# Fitting a helical minibinder to a nematode deaminase

How can a small helical protein cover a patch of methionines, leucines and aromatic rings while also satisfying the charged and polar groups around it? Burying nonpolar surface is favorable only if the shapes match, and burying an unpaired charge is costly. This site belongs to a CMP/dCMP-type deaminase domain-containing protein from Rhabditida, and the binder has 68 residues.

Target sequence: MSEELQEDDRIFLEQAFTLAEEALNQDEVPVGCVFVVDGQEIGRGRNRVNETGDPTRHAEMVAVTEIWNKYGEESNNLFKKSVLYVSLEPCIMCSSAMYQLGIRKMVYGAENPRFGGVRSVGSAEKYREENNIEIVAGVWAERSVGMLKAFYEKQNPFAPPEKRKTKTPKSEIK

Starting binder: NKTKEEKRDEILKKLLEDAGDNLEHRTAAYYIYFIIAKIKGYDEEDVKKELEEKIEELKEKWKKRYMQ

Co-folded model of the target and the binder:
Amino acid sequence: MSEELQEDDRIFLEQAFTLAEEALNQDEVPVGCVFVVDGQEIGRGRNRVNETGDPTRHAEMVAVTEIWNKYGEESNNLFKKSVLYVSLEPCIMCSSAMYQLGIRKMVYGAENPRFGGVRSVGSAEKYREENNIEIVAGVWAERSVGMLKAFYEKQNPFAPPEKRKTKTPKSEIK
Amino acid sequence: NKTKEEKRDEILKKLLEDAGDNLEHRTAAYYIYFIIAKIKGYDEEDVKKELEEKIEELKEKWKKRYMQ
């Protein structure tokens, strides 16, 4: 009896959390994700903002870009069948992307009350006529929160060293 | 009832509405629009350079804001 979280969901969400831990070890905001179609991973990502110097390289969009590069035109249909596993509730912008891509299901870890786009500060209501994503929220939330706390206690990767008070706090929560 | 161009333009409109005045989110909106348009098969070749230039312009404004 695992109707809220099936065994496949647990396996792939664990992989998303492992990617988040990799991000933490690379001084990135600790968010990781995988996209899965019919029990097979089609792409993955972790936050790569500091690595690339590009504030748009959030885990979800890193994965989306990888899938496009791998599958080209077929990626549109793959996204419509896909389940997203992600360690943190997607931000407003990534949530908007998921609804516009029309993914089938989303399983996420901690809620993101300041920037979360699924049910925190954003809402699915504006997309409901076009898309209806199945949501499983709050899985292993303490693990996700723990990594976020560890990240913010270490450093702020967007601020110049002498200008830490001008840090880039909005990208920290992704 | 909507043309392909109108559907494409609505993607960006919704992304910018979600981004609001946040410079990082607005930068993300143009990037996300570009990749989603490609995935959905909308023809973006004529405006690709303009989108990339807009993205870079917003990134420069973002850098200036955080350097103050």

All structures and binding effects described here are computed, not measured. Each variant is built on the running best and compared with it. Edits always refer to binder residues.

## K38M

K38, on the binder's second helix, rests against target W68. Can uncharged methionine do the same job?

Result: The variant comes out behind in the prediction. M38 still meets W68, but binder I35 loses contact with that ring. Lysine may suit this spot because it combines a carbon chain with a water-friendly tip.

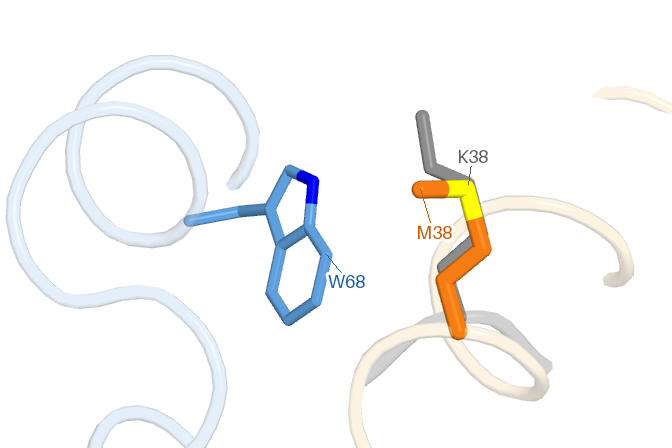
K38M beside target W68, with the old side chain gray, the new one orange and target residues blue. The close-ups each come from a single predicted structure, whose polar contacts are dashed; the text follows the consensus of the predictions, so the two can differ.

## I32R

I32, in the middle of helix 2, touches target M61, M93 and A97. What happens with arginine here?

Result: The edit is predicted to destabilize the complex greatly, and no reliable binding arrangement emerges. A long, charged side chain is probably hard to accommodate among these nonpolar neighbors.

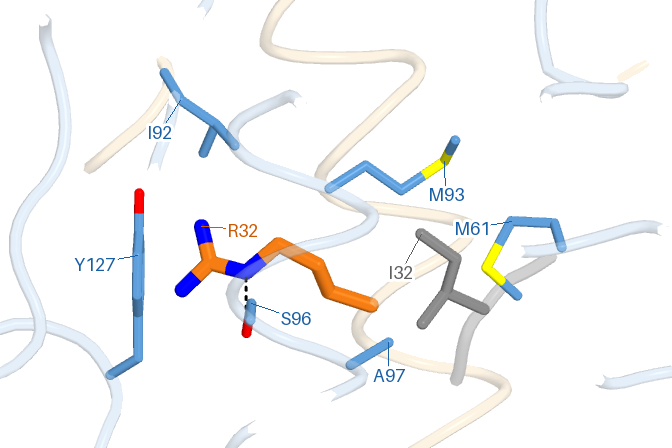
I32R with target M61, M93 and A97.

## K38F

Phenylalanine replaces the lysine lying against target W68. How do two aromatic side chains get along?

Result: This variant falls behind in the prediction. F38 only grazes W68, and binder I35 again loses the ring. Both nonpolar replacements seem to disturb the local fit without adding anything.

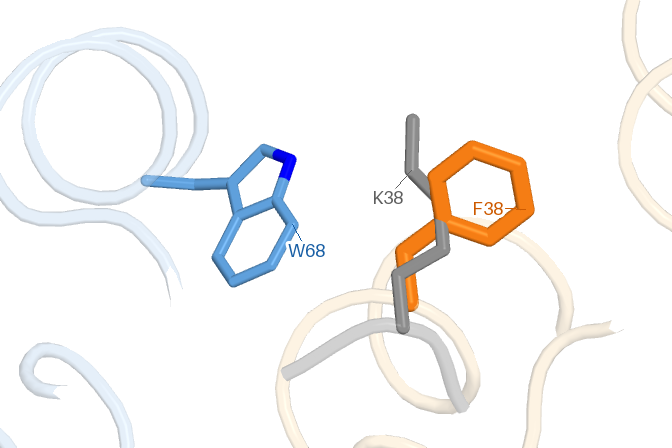
K38F beside target W68.

## A28V and I32R

A28 touches target M93, and I32, one helical turn away, touches target M61, M93 and A97. How does valine at 28 combine with arginine at 32?

Result: The pair comes out far behind in the prediction, with no trustworthy placement of the binder. I32R does this alone, so the variant says little about valine.

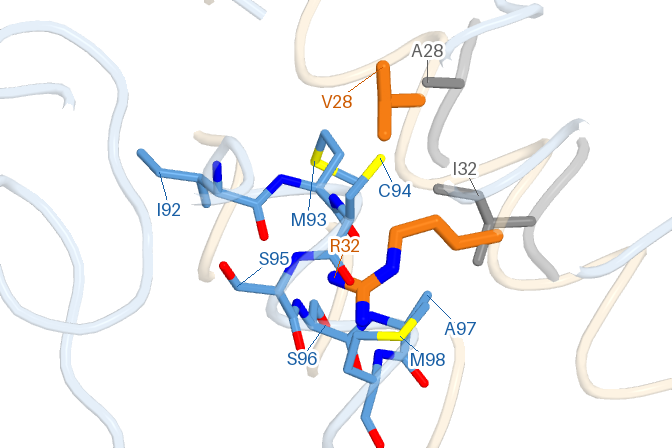
I32R and A28V, laid onto the earlier pose, near target M93, C94 and A97.

## K14I

K14, on helix 1, lies along target Y127 and forms a salt bridge with target E130. What does isoleucine make of this position?

Result: A large destabilization of the complex is predicted. I14 keeps the Y127 contact but cannot pair with E130. Binder D18 also loses its hydrogen bonds to target S96 and Y127, and binder A19 leaves target M93. The salt bridge may help hold this whole helix in place.

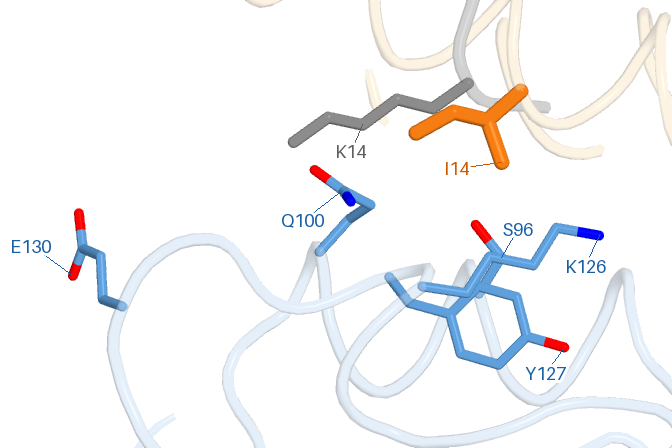
K14I with target Y127 and E130.

## H25F and Y66A

H25, on helix 2, touches target M93, while Y66, on helix 3, touches target P169. What follows from putting phenylalanine at 25 and alanine at 66?

Result: The variant comes out ahead in the prediction and becomes the running best. F25 reaches target I92, M93 and F115, while A66 has no steady contact. Binder I35 gains target V64, and binder I11 loses target Q100. A nonpolar ring plausibly suits that greasy cluster better than histidine, though the two edits cannot be credited separately.

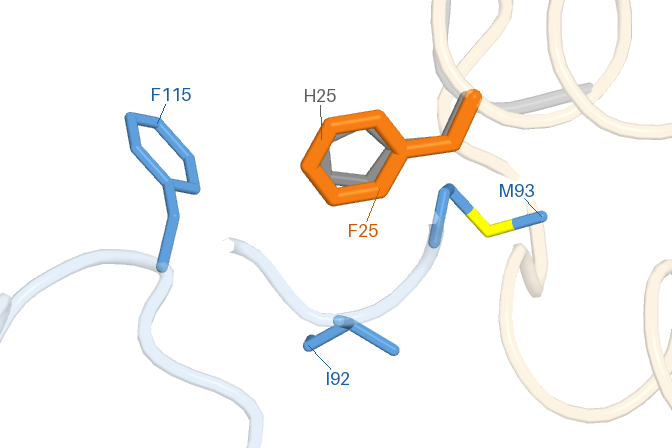
H25F with target I92, M93 and F115.

## K14Y and I32F

In the running best, K14 pairs with target E130, and I32 sits among target M61, M93 and A97. How do aromatic rings fare at both positions?

Result: They are predicted to destabilize the complex severely, leaving the binder's placement uncertain. Tyrosine lacks the charge for the salt bridge, and phenylalanine may be too bulky at 32. Either could be responsible.

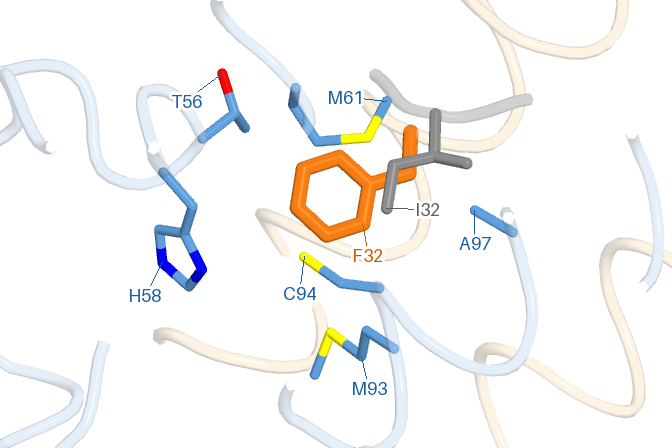
I32F with target M61, M93 and A97.

## E24L and K40L

These positions lie at opposite ends of helix 2. E24 currently has no steady target contact, and K40 hydrogen-bonds to the backbone of target Q100. What if both become leucine?

Result: The prediction puts the variant far behind, with the binder in a different pose. L24 lands on target W68, A97 and L101, and L40 has no lasting partner. Removing a hydrogen bond while adding exposed nonpolar surface may encourage the shift.

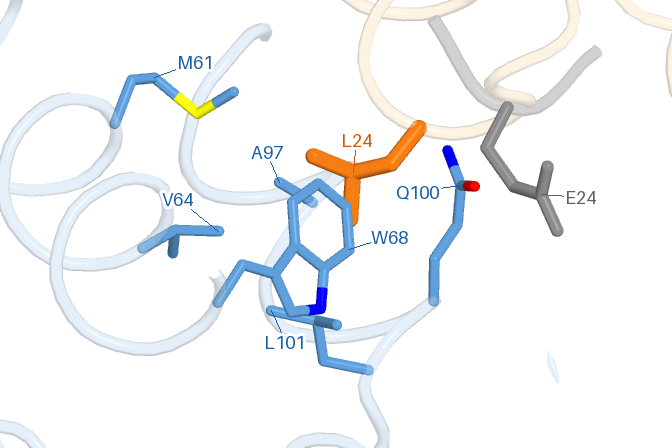
E24L with target W68, A97 and L101, the old binder laid onto the new pose.

## A28V

A28 now touches target T56 and M93. What do the two additional carbons of valine do on their own?

Result: The edit is predicted to stabilize the complex and joins H25F and Y66A in the running best. V28 contacts M93 but no longer T56. Binder E24 gains hydrogen bonds to target S171 and the backbone of E172. Valine may fill the space by M93 more snugly, seating the helix so that E24 reaches that loop.

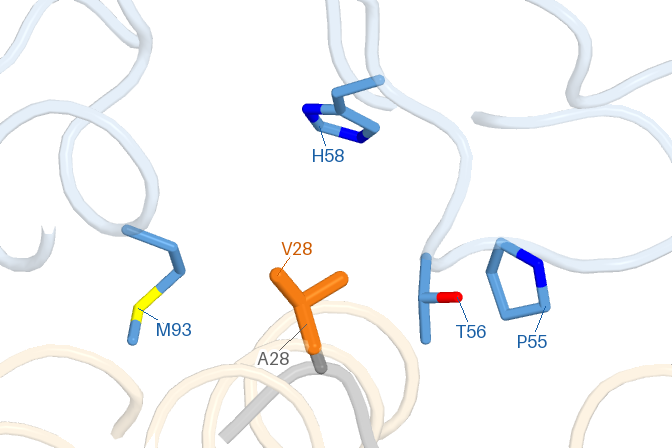
A28V with target T56 and M93.

## V28G

V28 leans on target M93. How does the complex respond to glycine, which has no side chain?

Result: The variant comes out far behind in the prediction. G28 only brushes target T56 and M93. Binder T27 gains T56, but binder E24 loses its bond to target E172 and binder W62 loses target K170. Glycine probably leaves a gap and makes the helix less stable.

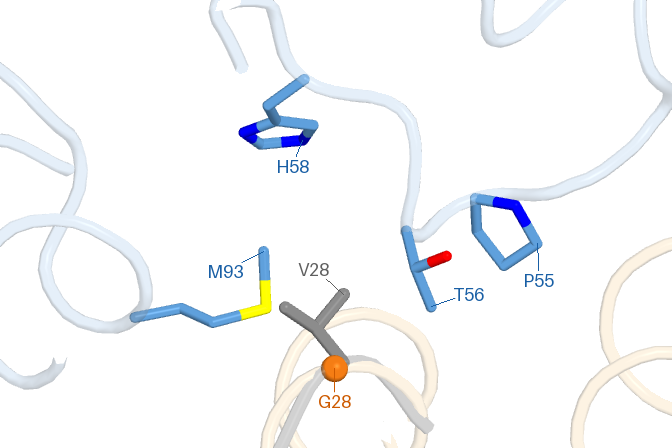
V28G with target T56 and M93.

## Y33L and D46E

Neither Y33 on helix 2 nor D46 on helix 3 touches the target steadily. Do leucine and glutamate, respectively, make a difference there?

Result: The pair is predicted to destabilize the complex greatly, and no dependable pose is found. Target contacts do not explain this. One or both edits may disturb the binder's own fold.

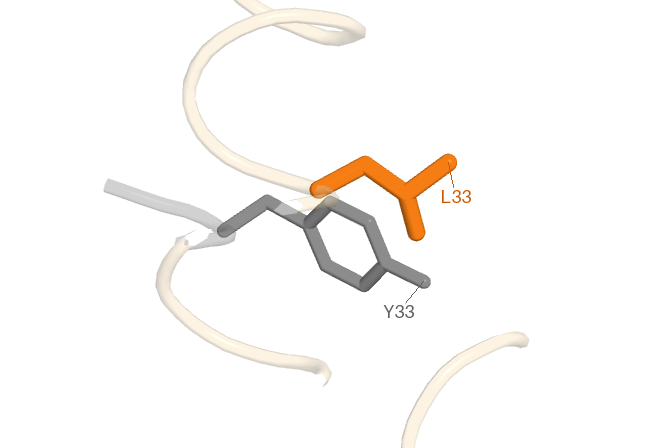
Y33L, laid onto the earlier pose, with no target residue close enough to draw.

## D18L and A66Y

D18, on helix 1, touches target I92, forms a salt bridge with K126 and hydrogen-bonds to Y127. A66 by now touches target P169. What is the effect of leucine at 18 with tyrosine restored at 66?

Result: The prediction is about level, so the running best stays. L18 lies against Y127, and Y66 finds no steady partner. Binder M67 gains target N50 and G53, while binder W62 loses target P169 and K170. Gains and losses may cancel.

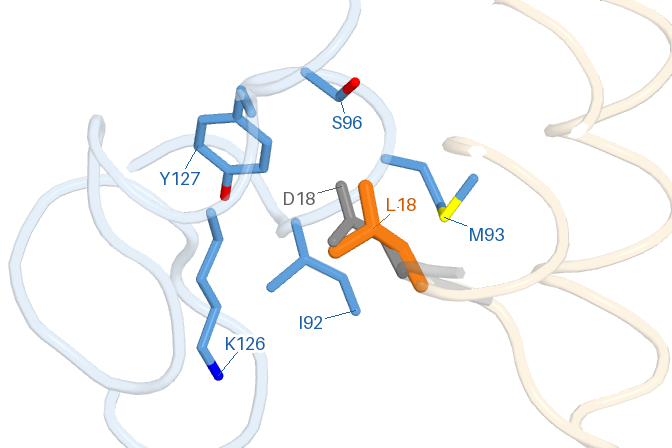
D18L with target I92, K126 and Y127.

## D18L and V47I

Leucine again replaces D18, the partner of target I92, K126 and Y127. V47, on helix 3, has no steady target contact and becomes isoleucine. How does this combination compare?

Result: Predicted stability is essentially unchanged, and neither edit is kept. L18 meets Y127, and I47 stays out of the interface. New salt bridges join binder K14 to target E129 and binder E17 to target R128, perhaps making up for those polar contacts lost with D18.

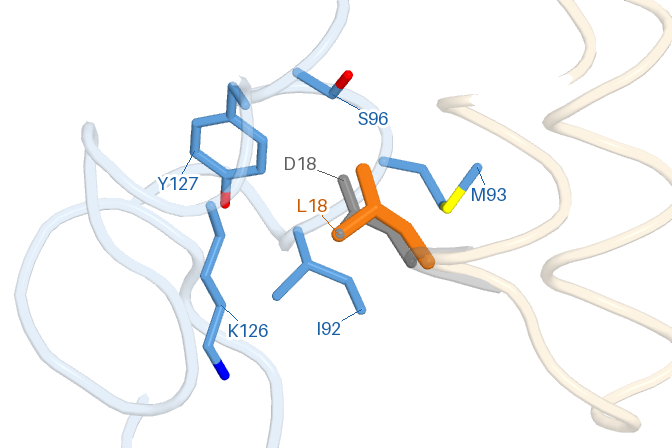
D18L beside target I92, K126 and Y127.

## W62L

W62, on helix 3, spans the target loop residues V49, P55, P169 and K170. How does leucine compare?

Result: The edit is predicted to destabilize the complex. L62 retains only P55, and binder E24 loses its hydrogen bonds to target S171 and E172. The broad tryptophan ring probably bridges two loops in a way leucine cannot.

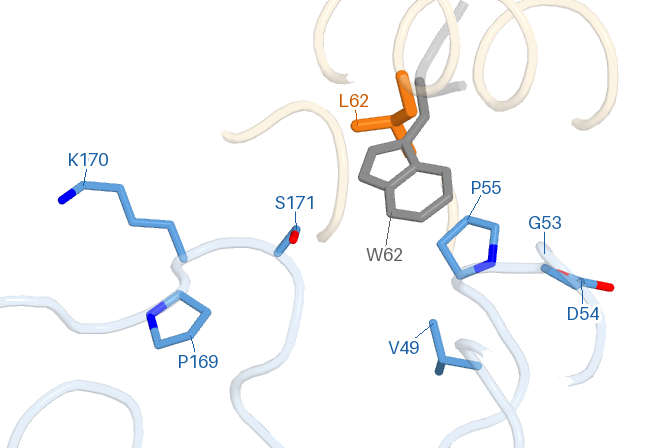
W62L with target V49, P55, P169 and K170.

## I35V and K59L

I35, on helix 2, touches target V64 and W68. K59, on helix 3, lies against target P55 and forms a salt bridge with D54. What happens with valine at 35 and leucine at 59?

Result: The variant ends up behind in the prediction. V35 touches target M61 instead, L59 has no steady contact, and binder E24 loses target P55 and S171. Shorter reach, the missing charge or both could account for it.

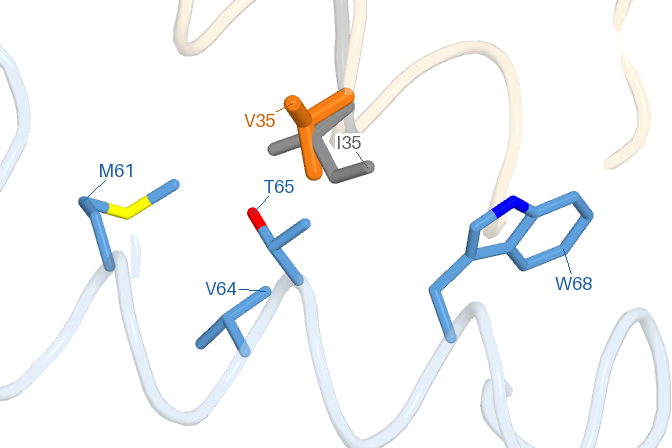
I35V with target M61, V64 and W68.

## V28Y

V28 contacts target M93. What does a much larger tyrosine do here?

Result: It comes out behind in the prediction despite a wider footprint. Y28 touches target T56, H58, M61, M93 and C94, hydrogen-bonding to H58 and the T56 backbone. However, binder E24 loses target P55 and S171. Considered alongside glycine, alanine and valine, this suggests that a medium-sized side chain seats the helix best.

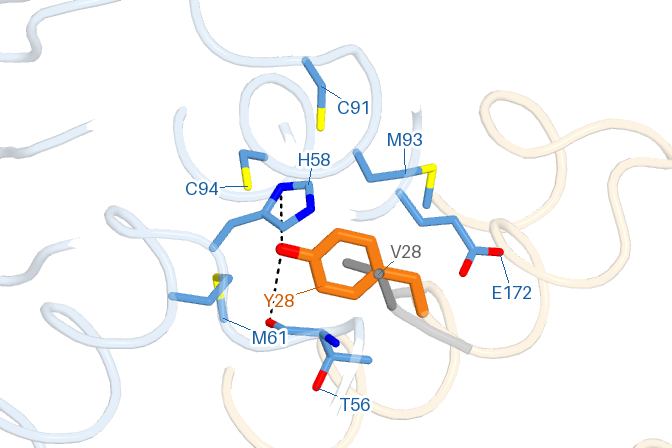
V28Y with target T56, H58, M61, M93 and C94.

## E24D and Y31R

E24 touches target P55 and I173 and hydrogen-bonds to S171 and the E172 backbone. Y31, also on helix 2, touches target T56 and M61 and hydrogen-bonds to T65. How do aspartate at 24 and arginine at 31 fare?

Result: Together they are predicted to destabilize the complex greatly. D24 makes no steady contact, perhaps because it is too short. R31 pairs with target D54 but sits near the like charge of target R57, and gives up M61 and T65. Their separate effects are unknown.

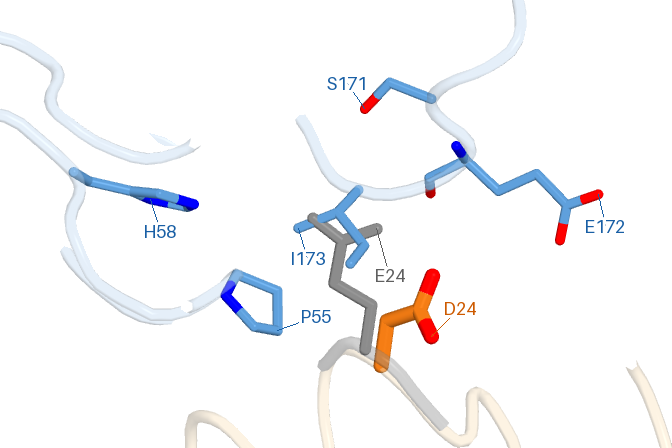
E24D with target P55, S171, E172 and I173.

## The final design

The best design overall carries H25F, A28V and Y66A. It comes out far ahead of the start in the prediction, and its interface is modelled with confidence.

Final binder: NKTKEEKRDEILKKLLEDAGDNLEFRTVAYYIYFIIAKIKGYDEEDVKKELEEKIEELKEKWKKRAMQ

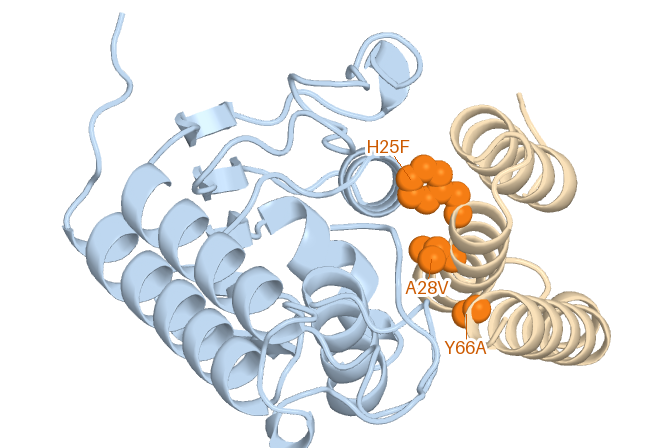
The final complex, with the target pale blue, the binder pale orange and side chains that differ from the start as orange spheres.

## What this target wants

The predictions favor a closely fitted nonpolar face on binder helix 2. It has an aromatic ring at 25 against target I92, M93 and F115, valine at 28 against target M93, and isoleucine at 32 among target M61, M93 and A97. Binder I35, I36 and I39 extend that face toward target W68 and L101, although 36 and 39 are untested.

Around it, the predictions favor lysine at 14 for target E130, lysine at 38 beside target W68, and tryptophan at 62 across the target's loops. Binder E24, Y31, K40 and K59 supply polar contacts that seem worth keeping, though each is changed only alongside another edit. Position 18 appears more tolerant.

They argue against arginine at 32, glycine or tyrosine at 28, and nonpolar replacements for the lysines at 14 and 38. Even residues away from the interface call for care, and a side chain that touches more of the target does not necessarily improve predicted binding.